Mutational analysis of a minibinder against a Halovenus acetyltransferase

The target was the ribosomal-protein-alanine N-acetyltransferase from Halovenus.

Target sequence: MVTIRDGRPTDHTKLRTIQENALSASSPGLLESGTRGPLGLVVADDNGPVGYVLVLESKETALLLELAVASARQGDGIGSALLEAALARVEAETVRLTAHAADSRVHRFYERHGFERRDVLDGYFESGDGIVFTKQL

Starting sequence of the 75-residue minibinder: MSEKVERKYKKIEPYLSKSIAQKLKDYLELAEEMGEEKVIYVLMKLAEELLKQKGIDEEVLEVVKEIFEEILEEV

This is the structural model for those sequences.
Amino acid sequence: MVTIRDGRPTDHTKLRTIQENALSASSPGLLESGTRGPLGLVVADDNGPVGYVLVLESKETALLLELAVASARQGDGIGSALLEAALARVEAETVRLTAHAADSRVHRFYERHGFERRDVLDGYFESGDGIVFTKQL
Amino acid sequence: MSEKVERKYKKIEPYLSKSIAQKLKDYLELAEEMGEEKVIYVLMKLAEELLKQKGIDEEVLEVVKEIFEEILEEV
């Protein structure tokens, strides 16, 4: 049974493994800021962490910095559960993220959850453009 | 970006690959727009990590830190 909970400092090592394996461009320092603050960290737990989402929130805007699910657990709805839990915790008016332009699966995922495309950041990734998605809460 | 931040950014832009430049530009714009100390600090750490991972010259990294610190002083 997968549960969704706040992250804890003891999650760090397992979350780092998920980050390294699931994300092509990752920021090791972000997990430290999530497990010890000031970032918001939400964790999917099934006998230990199997996914997470990191959010940086200001008064008006929240940035969804990373959302990752362990490779063996992808396709089980864990990403949707994490995103929904993160959005429920956000107090800001708008949530923003940037996704790789070529990743149509990711685009459909966020669009299914009410995000809209707002901008293109030319060459944002080494392999292509970034698409800015936002959702008004 | 503010004119002051953009002027300093333009001095280092030629030393950056396209993707690094676009990410850094985005982080700087977000730092000014969102305007909170914790946000600016996290964006600065993201920028530092990005530059270090890509082996960018320490002199460029120092200028980037200075730009973020100037933004912090304005909050």

All structures and effects on binding described here came from computation, not from experiment.

The first step combined S19N, L43E and E49D. In the binder, S19 lay against target F125 and E126, L43 grazed target L56 and L63, and E49 contacted target S27 and P28 while hydrogen bonding to the G29 backbone. The variant was a far poorer predicted binder. It could not be placed reliably on the target, perhaps because a charge at hydrophobic position 43 disturbed the helix packing. As after every step that brought no gain, the parent sequence was retained.

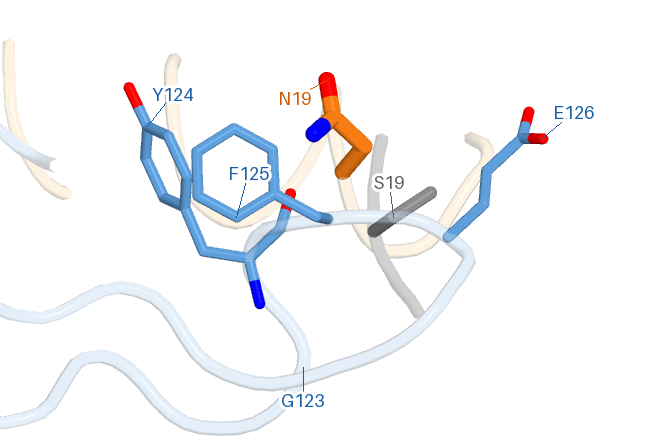
S19N overlaid on the parent's pose near target F125 and E126, with the old side chain gray, the new one orange and target residues blue. Dashes in these pictures mark polar contacts in a single prediction; the discussion ignores those that don't recur across predictions.

Next came D26G, K38E and L46K, at positions that had provided a salt bridge to target R96, a hydrogen bond to the target E57 backbone and packing against target L30, respectively. These mutations were predicted to be strongly deleterious, and no dependable binding mode emerged. Glycine may have loosened helix 2, while lysine put a charge beside a target leucine.

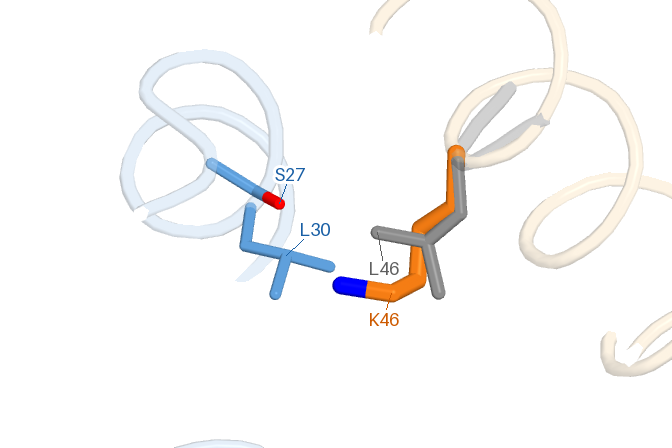
L46K overlaid on the parent's pose, beside target S27 and L30.

The third step introduced K18Y, D26Y and E49S, replacing the salt-bridge partners of target D122 and R96 and the glutamate bonded to target G29. The combination was predicted to be neutral. Y18, Y26 and S49 hydrogen bonded to target D122, R96 and S27, respectively, and binder E33 took up a salt bridge with R96, which plausibly offset the losses.

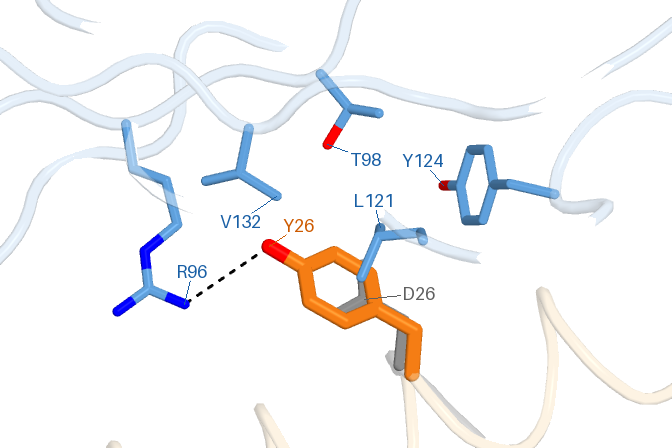
D26Y among target R96, L121 and Y124.

K23Q and V39T altered a lysine that lay along target Y124 and bonded to its backbone, and a valine resting on target L56 and S58. Predicted binding was essentially unchanged. Both replacements preserved these contacts, suggesting that position 23 did not need a charge and position 39 could accept a polar residue of similar shape.

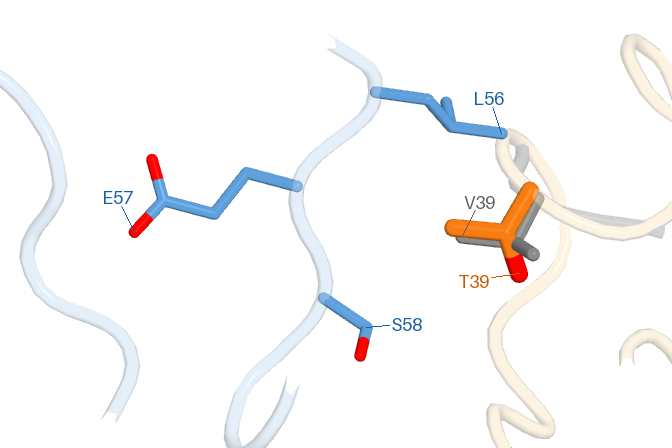
V39T beside target L56, E57 and S58.

The fifth step paired E36P with K54H. In the binder's loop, E36 had touched target S58 and bonded to the K59 backbone, while K54 had formed a salt bridge with target E126. The variant was expected to be a much weaker binder. Both new residues only brushed the target, and the loss of polar anchors near either end of helix 3 probably outweighed the contacts gained elsewhere.

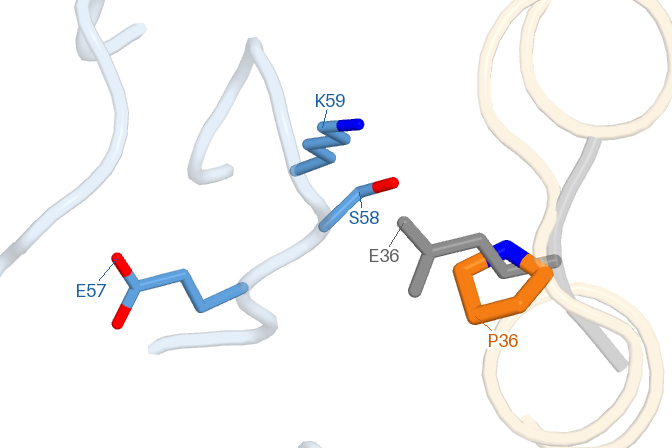
E36P next to target E57, S58 and K59.

Q22D and Y27H followed. Q22 had bonded to the target D122 backbone and leaned on target Y124, which binder Y27 scarcely reached. The pair was predicted to be highly deleterious and gave no trustworthy complex. One possible cause was the short, negative aspartate placed near the acidic target D122.

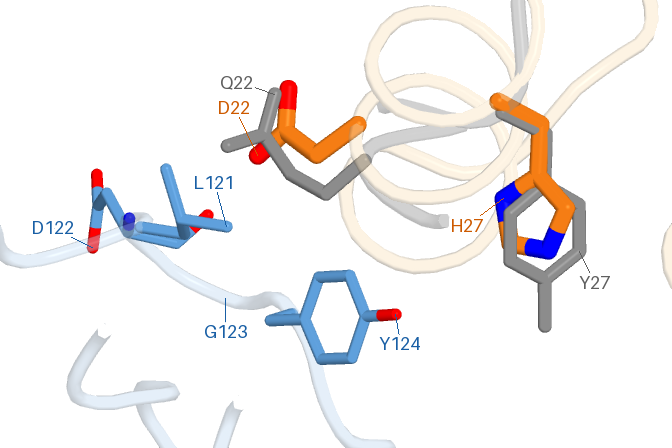
Q22D and Y27H with target L121 through Y124.

The seventh step comprised K23R, L46E and Q53E. K23 had bonded to the target Y124 backbone, L46 had rested on target L30, and Q53 had lightly touched target S26 and P28. The result was a poorer predicted binder. R23 lost the backbone bond and E53 had no persistent contact. E46 gained a hydrogen bond to target S27, but its charge probably sat badly against target L30.

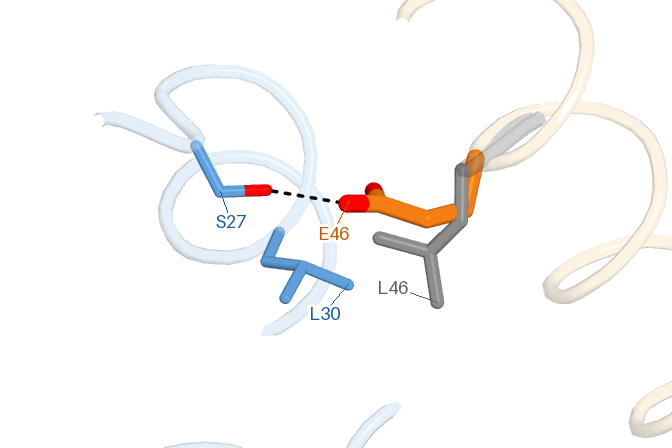
L46E facing target S27 and L30.

E36I, E49H and K54M replaced the residues that bonded to the backbones of target K59 and G29 and paired with target E126. This design was expected to be a far weaker binder. Its position on the target was left uncertain, consistent with these polar contacts jointly holding the binder in register.

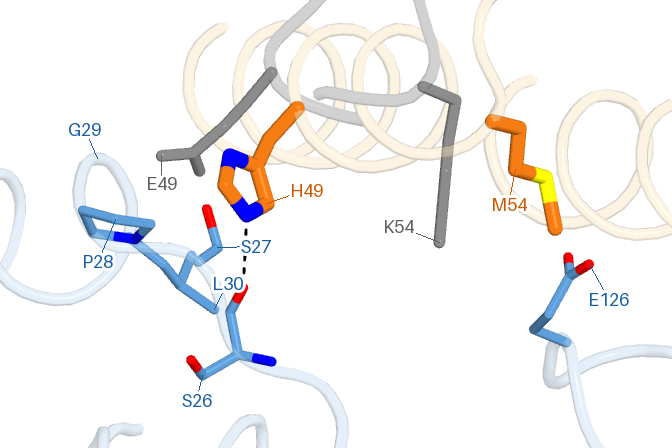
E49H and K54M with target S26 through L30 and E126.

In the ninth step, K18N and D26N removed the charges that paired with target D122 and R96. The change was predicted to be deleterious. N18 hardly reached target D122 and G123, and N26 hydrogen bonded to target R96 but no longer packed against L121. Asparagine apparently offered too little in exchange for the salt bridges.

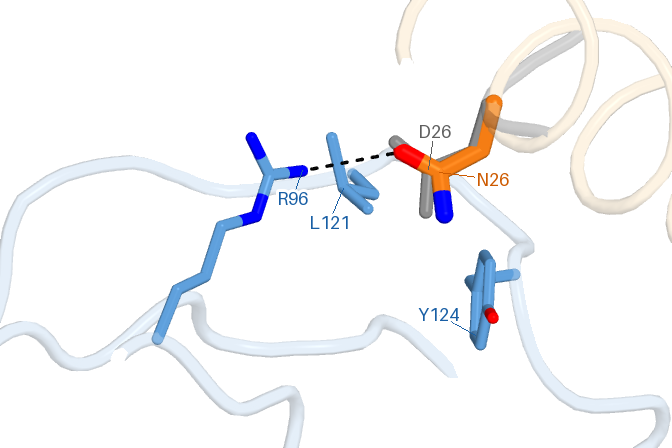
D26N near target R96, L121 and Y124.

K23E, E36A and K54R then changed the partners of target Y124, K59 and E126, respectively. The variant was a much poorer predicted binder. R54 maintained the salt bridge, whereas E23 and A36 lost their hydrogen bonds to the target backbone, making those mutations the likelier causes.

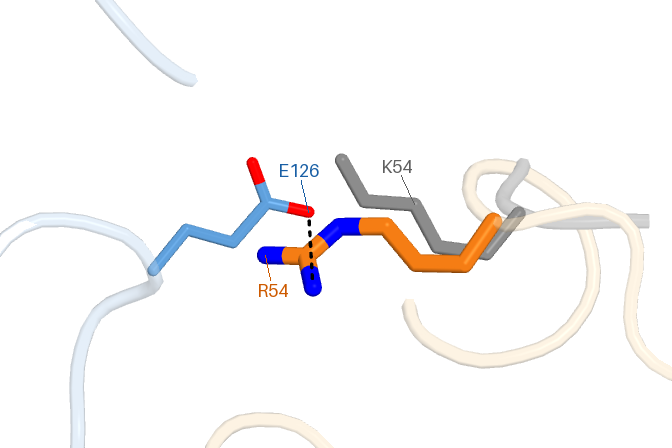
K54R opposite target E126.

The eleventh step joined S19L, at the serine against target F125 and E126, with L46Q, at the leucine against target L30. It was predicted to be strongly deleterious. Yet L19 added contact with target Y124 and Q46 bonded to target S27, with only binder K18 losing its packing on target G123. The contacts did not explain so large a decline.

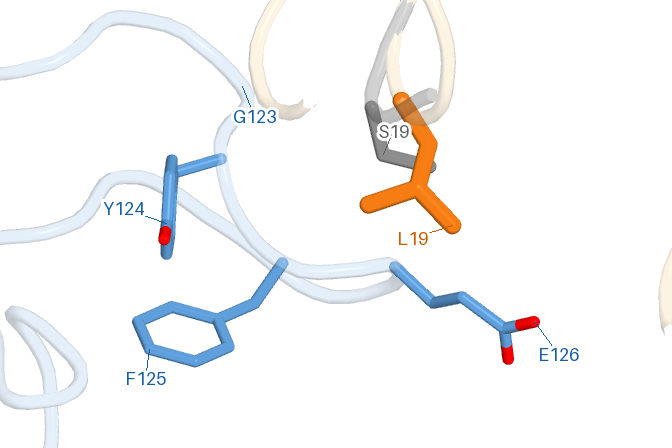
S19L alongside target G123 through E126.

Q22M and D26V replaced two polar residues that lay on target Y124, one bonded to the target D122 backbone and the other paired with target R96. The design was expected to be a stronger binder and became the parent sequence. Both new side chains packed against target L121 and Y124, and M22 also touched D122. Nonpolar coverage of this leucine and tyrosine seemed to repay the lost polar bonds, although neither mutation was tested alone.

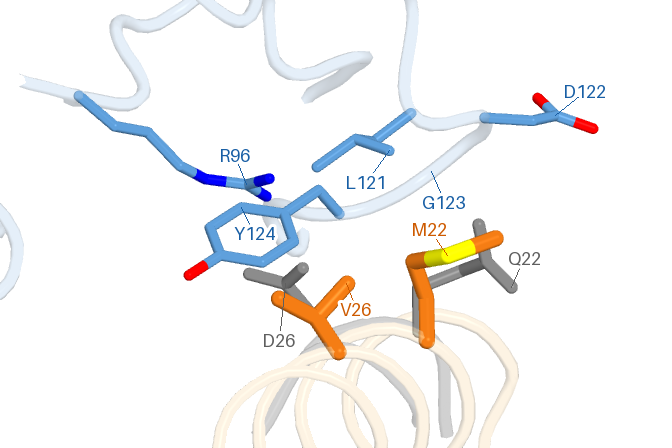
Q22M and D26V with target R96, L121, D122 and Y124.

The thirteenth step made E13K, L30N and K45G. Of the original residues, only binder L30 engaged the target consistently, at L63 and R96. The variant was a far poorer predicted binder. The binder shifted, N30 made only glancing contacts, and M22, K23 and V26 each lost an interaction with the target. Removing the leucine may have contributed, but its effect could not be separated from the others.

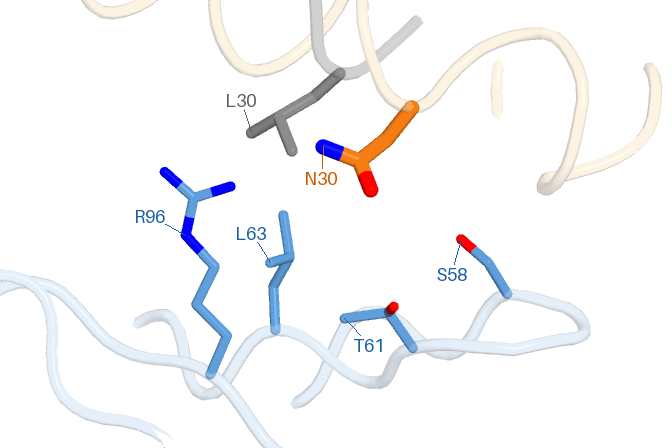
Binder L30N near target S58, T61, L63 and R96.

K11R, K45G and L46M came next. Neither lysine had a lasting contact with the target, while L46 touched target L30. The set was predicted to be beneficial, and all three mutations entered the parent sequence. R11 and G45 stayed clear of the target, but M46 reached target L65 as well as L30. The longer, flexible nonpolar side chain was a plausible, though unisolated, source of the gain.

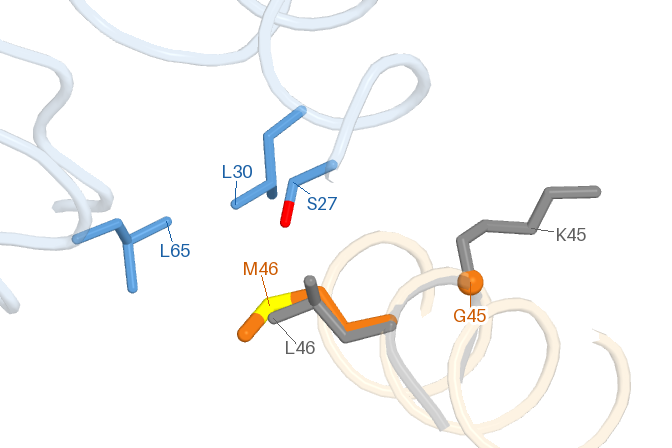
L46M and K45G with target S27, L30 and L65.

The fifteenth step applied the reversions M22Q, V26D and M46L to residues covering target L121, Y124, L30 and L65. The product was expected to be a weaker binder. D26 regained its salt bridge with target R96, but Q22 touched only target Y124 and L46 fell short of target L65. This supported the joint value of the nonpolar contacts, since R11 and G45 were still present.

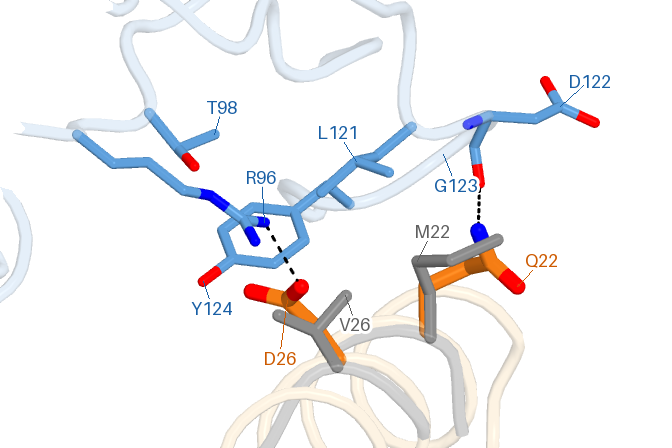
M22Q and V26D beside target R96 and L121 through Y124.

Y27F, L30D and K38R changed the binder leucine lying on target L63 and R96, along with two marginal residues, Y27 near target Y124 and K38 near target P38 and E57. The step was predicted to be neutral and was not carried forward. F27 and R38 made little or no contact, while D30 formed a salt bridge with target R96 that may have balanced reduced packing at binder positions 22, 26 and 30.

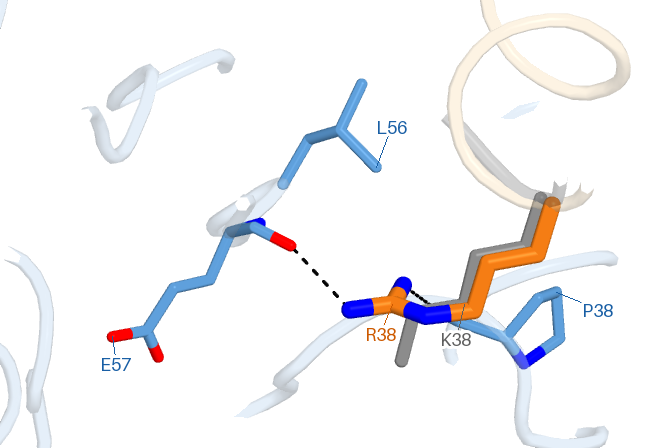
K38R near target P38, L56 and E57.

The seventeenth step combined K23L and L30F, replacing the lysine bonded to the target Y124 backbone and the leucine against target L63 and R96. The variant was a much poorer predicted binder, with no well-defined placement. Leucine could not supply the side-chain hydrogen bond, and phenylalanine may have been too bulky.

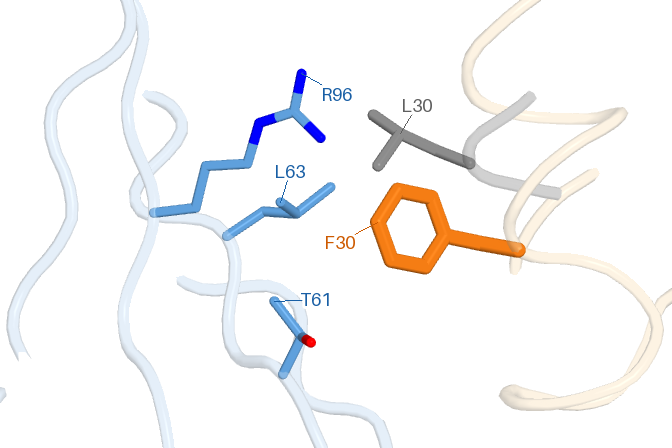
Binder L30F with target T61, L63 and R96.

L30F, at the same contact with target L63 and R96, was then paired with E49F, at the glutamate that touched target S27 and bonded to the G29 backbone. The pair was predicted to be highly deleterious. F30 settled on target T61 and L63, and F49 on target S26 through P28, but the backbone bond disappeared and binder M22, V26 and M34 lost packing. The rings probably gained their contacts at the expense of the wider fit.

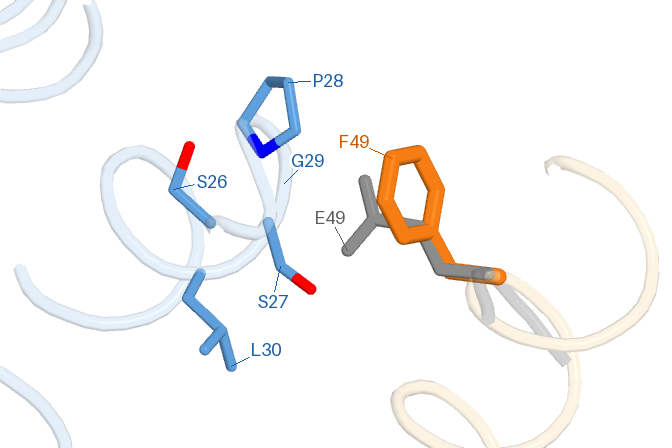
E49F against target S26 through L30.

The nineteenth step made Y27H and L30N, at the tyrosine skimming target Y124 and the leucine on target L63 and R96. It was predicted to be neutral. H27 had no stable contact, but N30 touched target L63 and hydrogen bonded to R96, and binder E33 engaged target T61 and R96, possibly compensating for reduced packing by M22 and V26. Both mutations had appeared in much poorer predicted binders, so those declines probably depended on the accompanying mutations or sequence background.

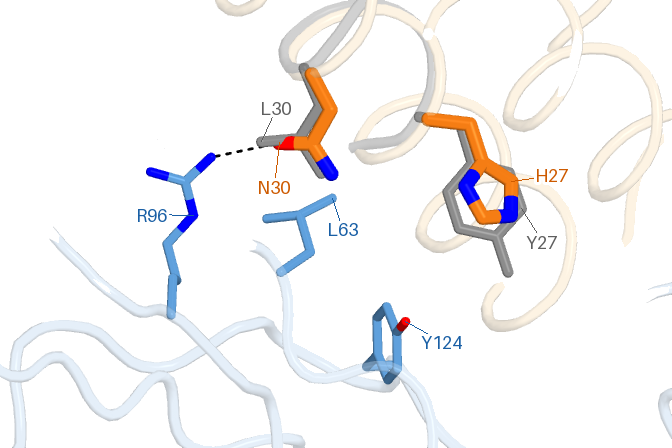
Binder L30N and Y27H with target L63, R96 and Y124.

The best design overall came from the fourteenth step and carried K11R, Q22M, D26V, K45G and L46M. It was a better predicted binder than the starting design, and its interface was modelled with confidence.

Final sequence: MSEKVERKYKRIEPYLSKSIAMKLKVYLELAEEMGEEKVIYVLMGMAEELLKQKGIDEEVLEVVKEIFEEILEEV

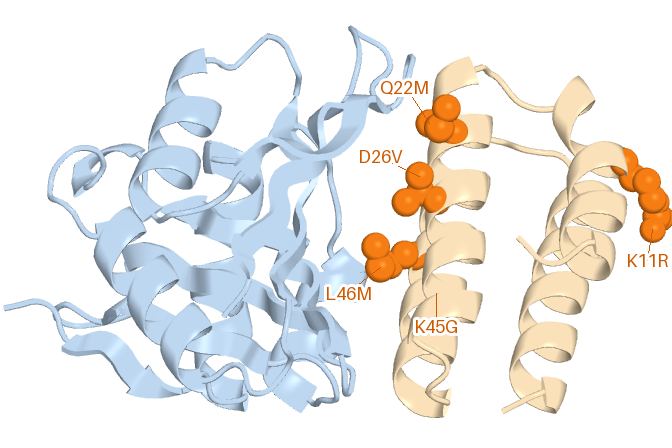
The final complex, with the target pale blue, the binder pale orange and side chains that differ from the start as orange spheres.

Taken together, the predictions favored nonpolar side chains on two target patches: binder M22 and V26 over target L121 and Y124, and binder M46 against target L30 and L65. Between them, binder L30, M34, V39 and V42 covered the surface around target L56 and L63. Threonine was tolerated at position 39, as were aspartate and asparagine at position 30 when they engaged target R96. Around this packing, the predictions favored a small serine at 19, positive residues at 18 and 54 opposite target D122 and E126, and side chains at 23, 36 and 49 able to hydrogen bond to the target backbone, although Y18 and S49 were tolerated in a variant that formed substitute bonds.

The predictions argued against polar or charged residues at 46, phenylalanine at 30, aspartate at 22, glycine at 26, and removing polar anchors without replacement. Because every step changed several residues, these preferences remained inferences from combinations of mutations.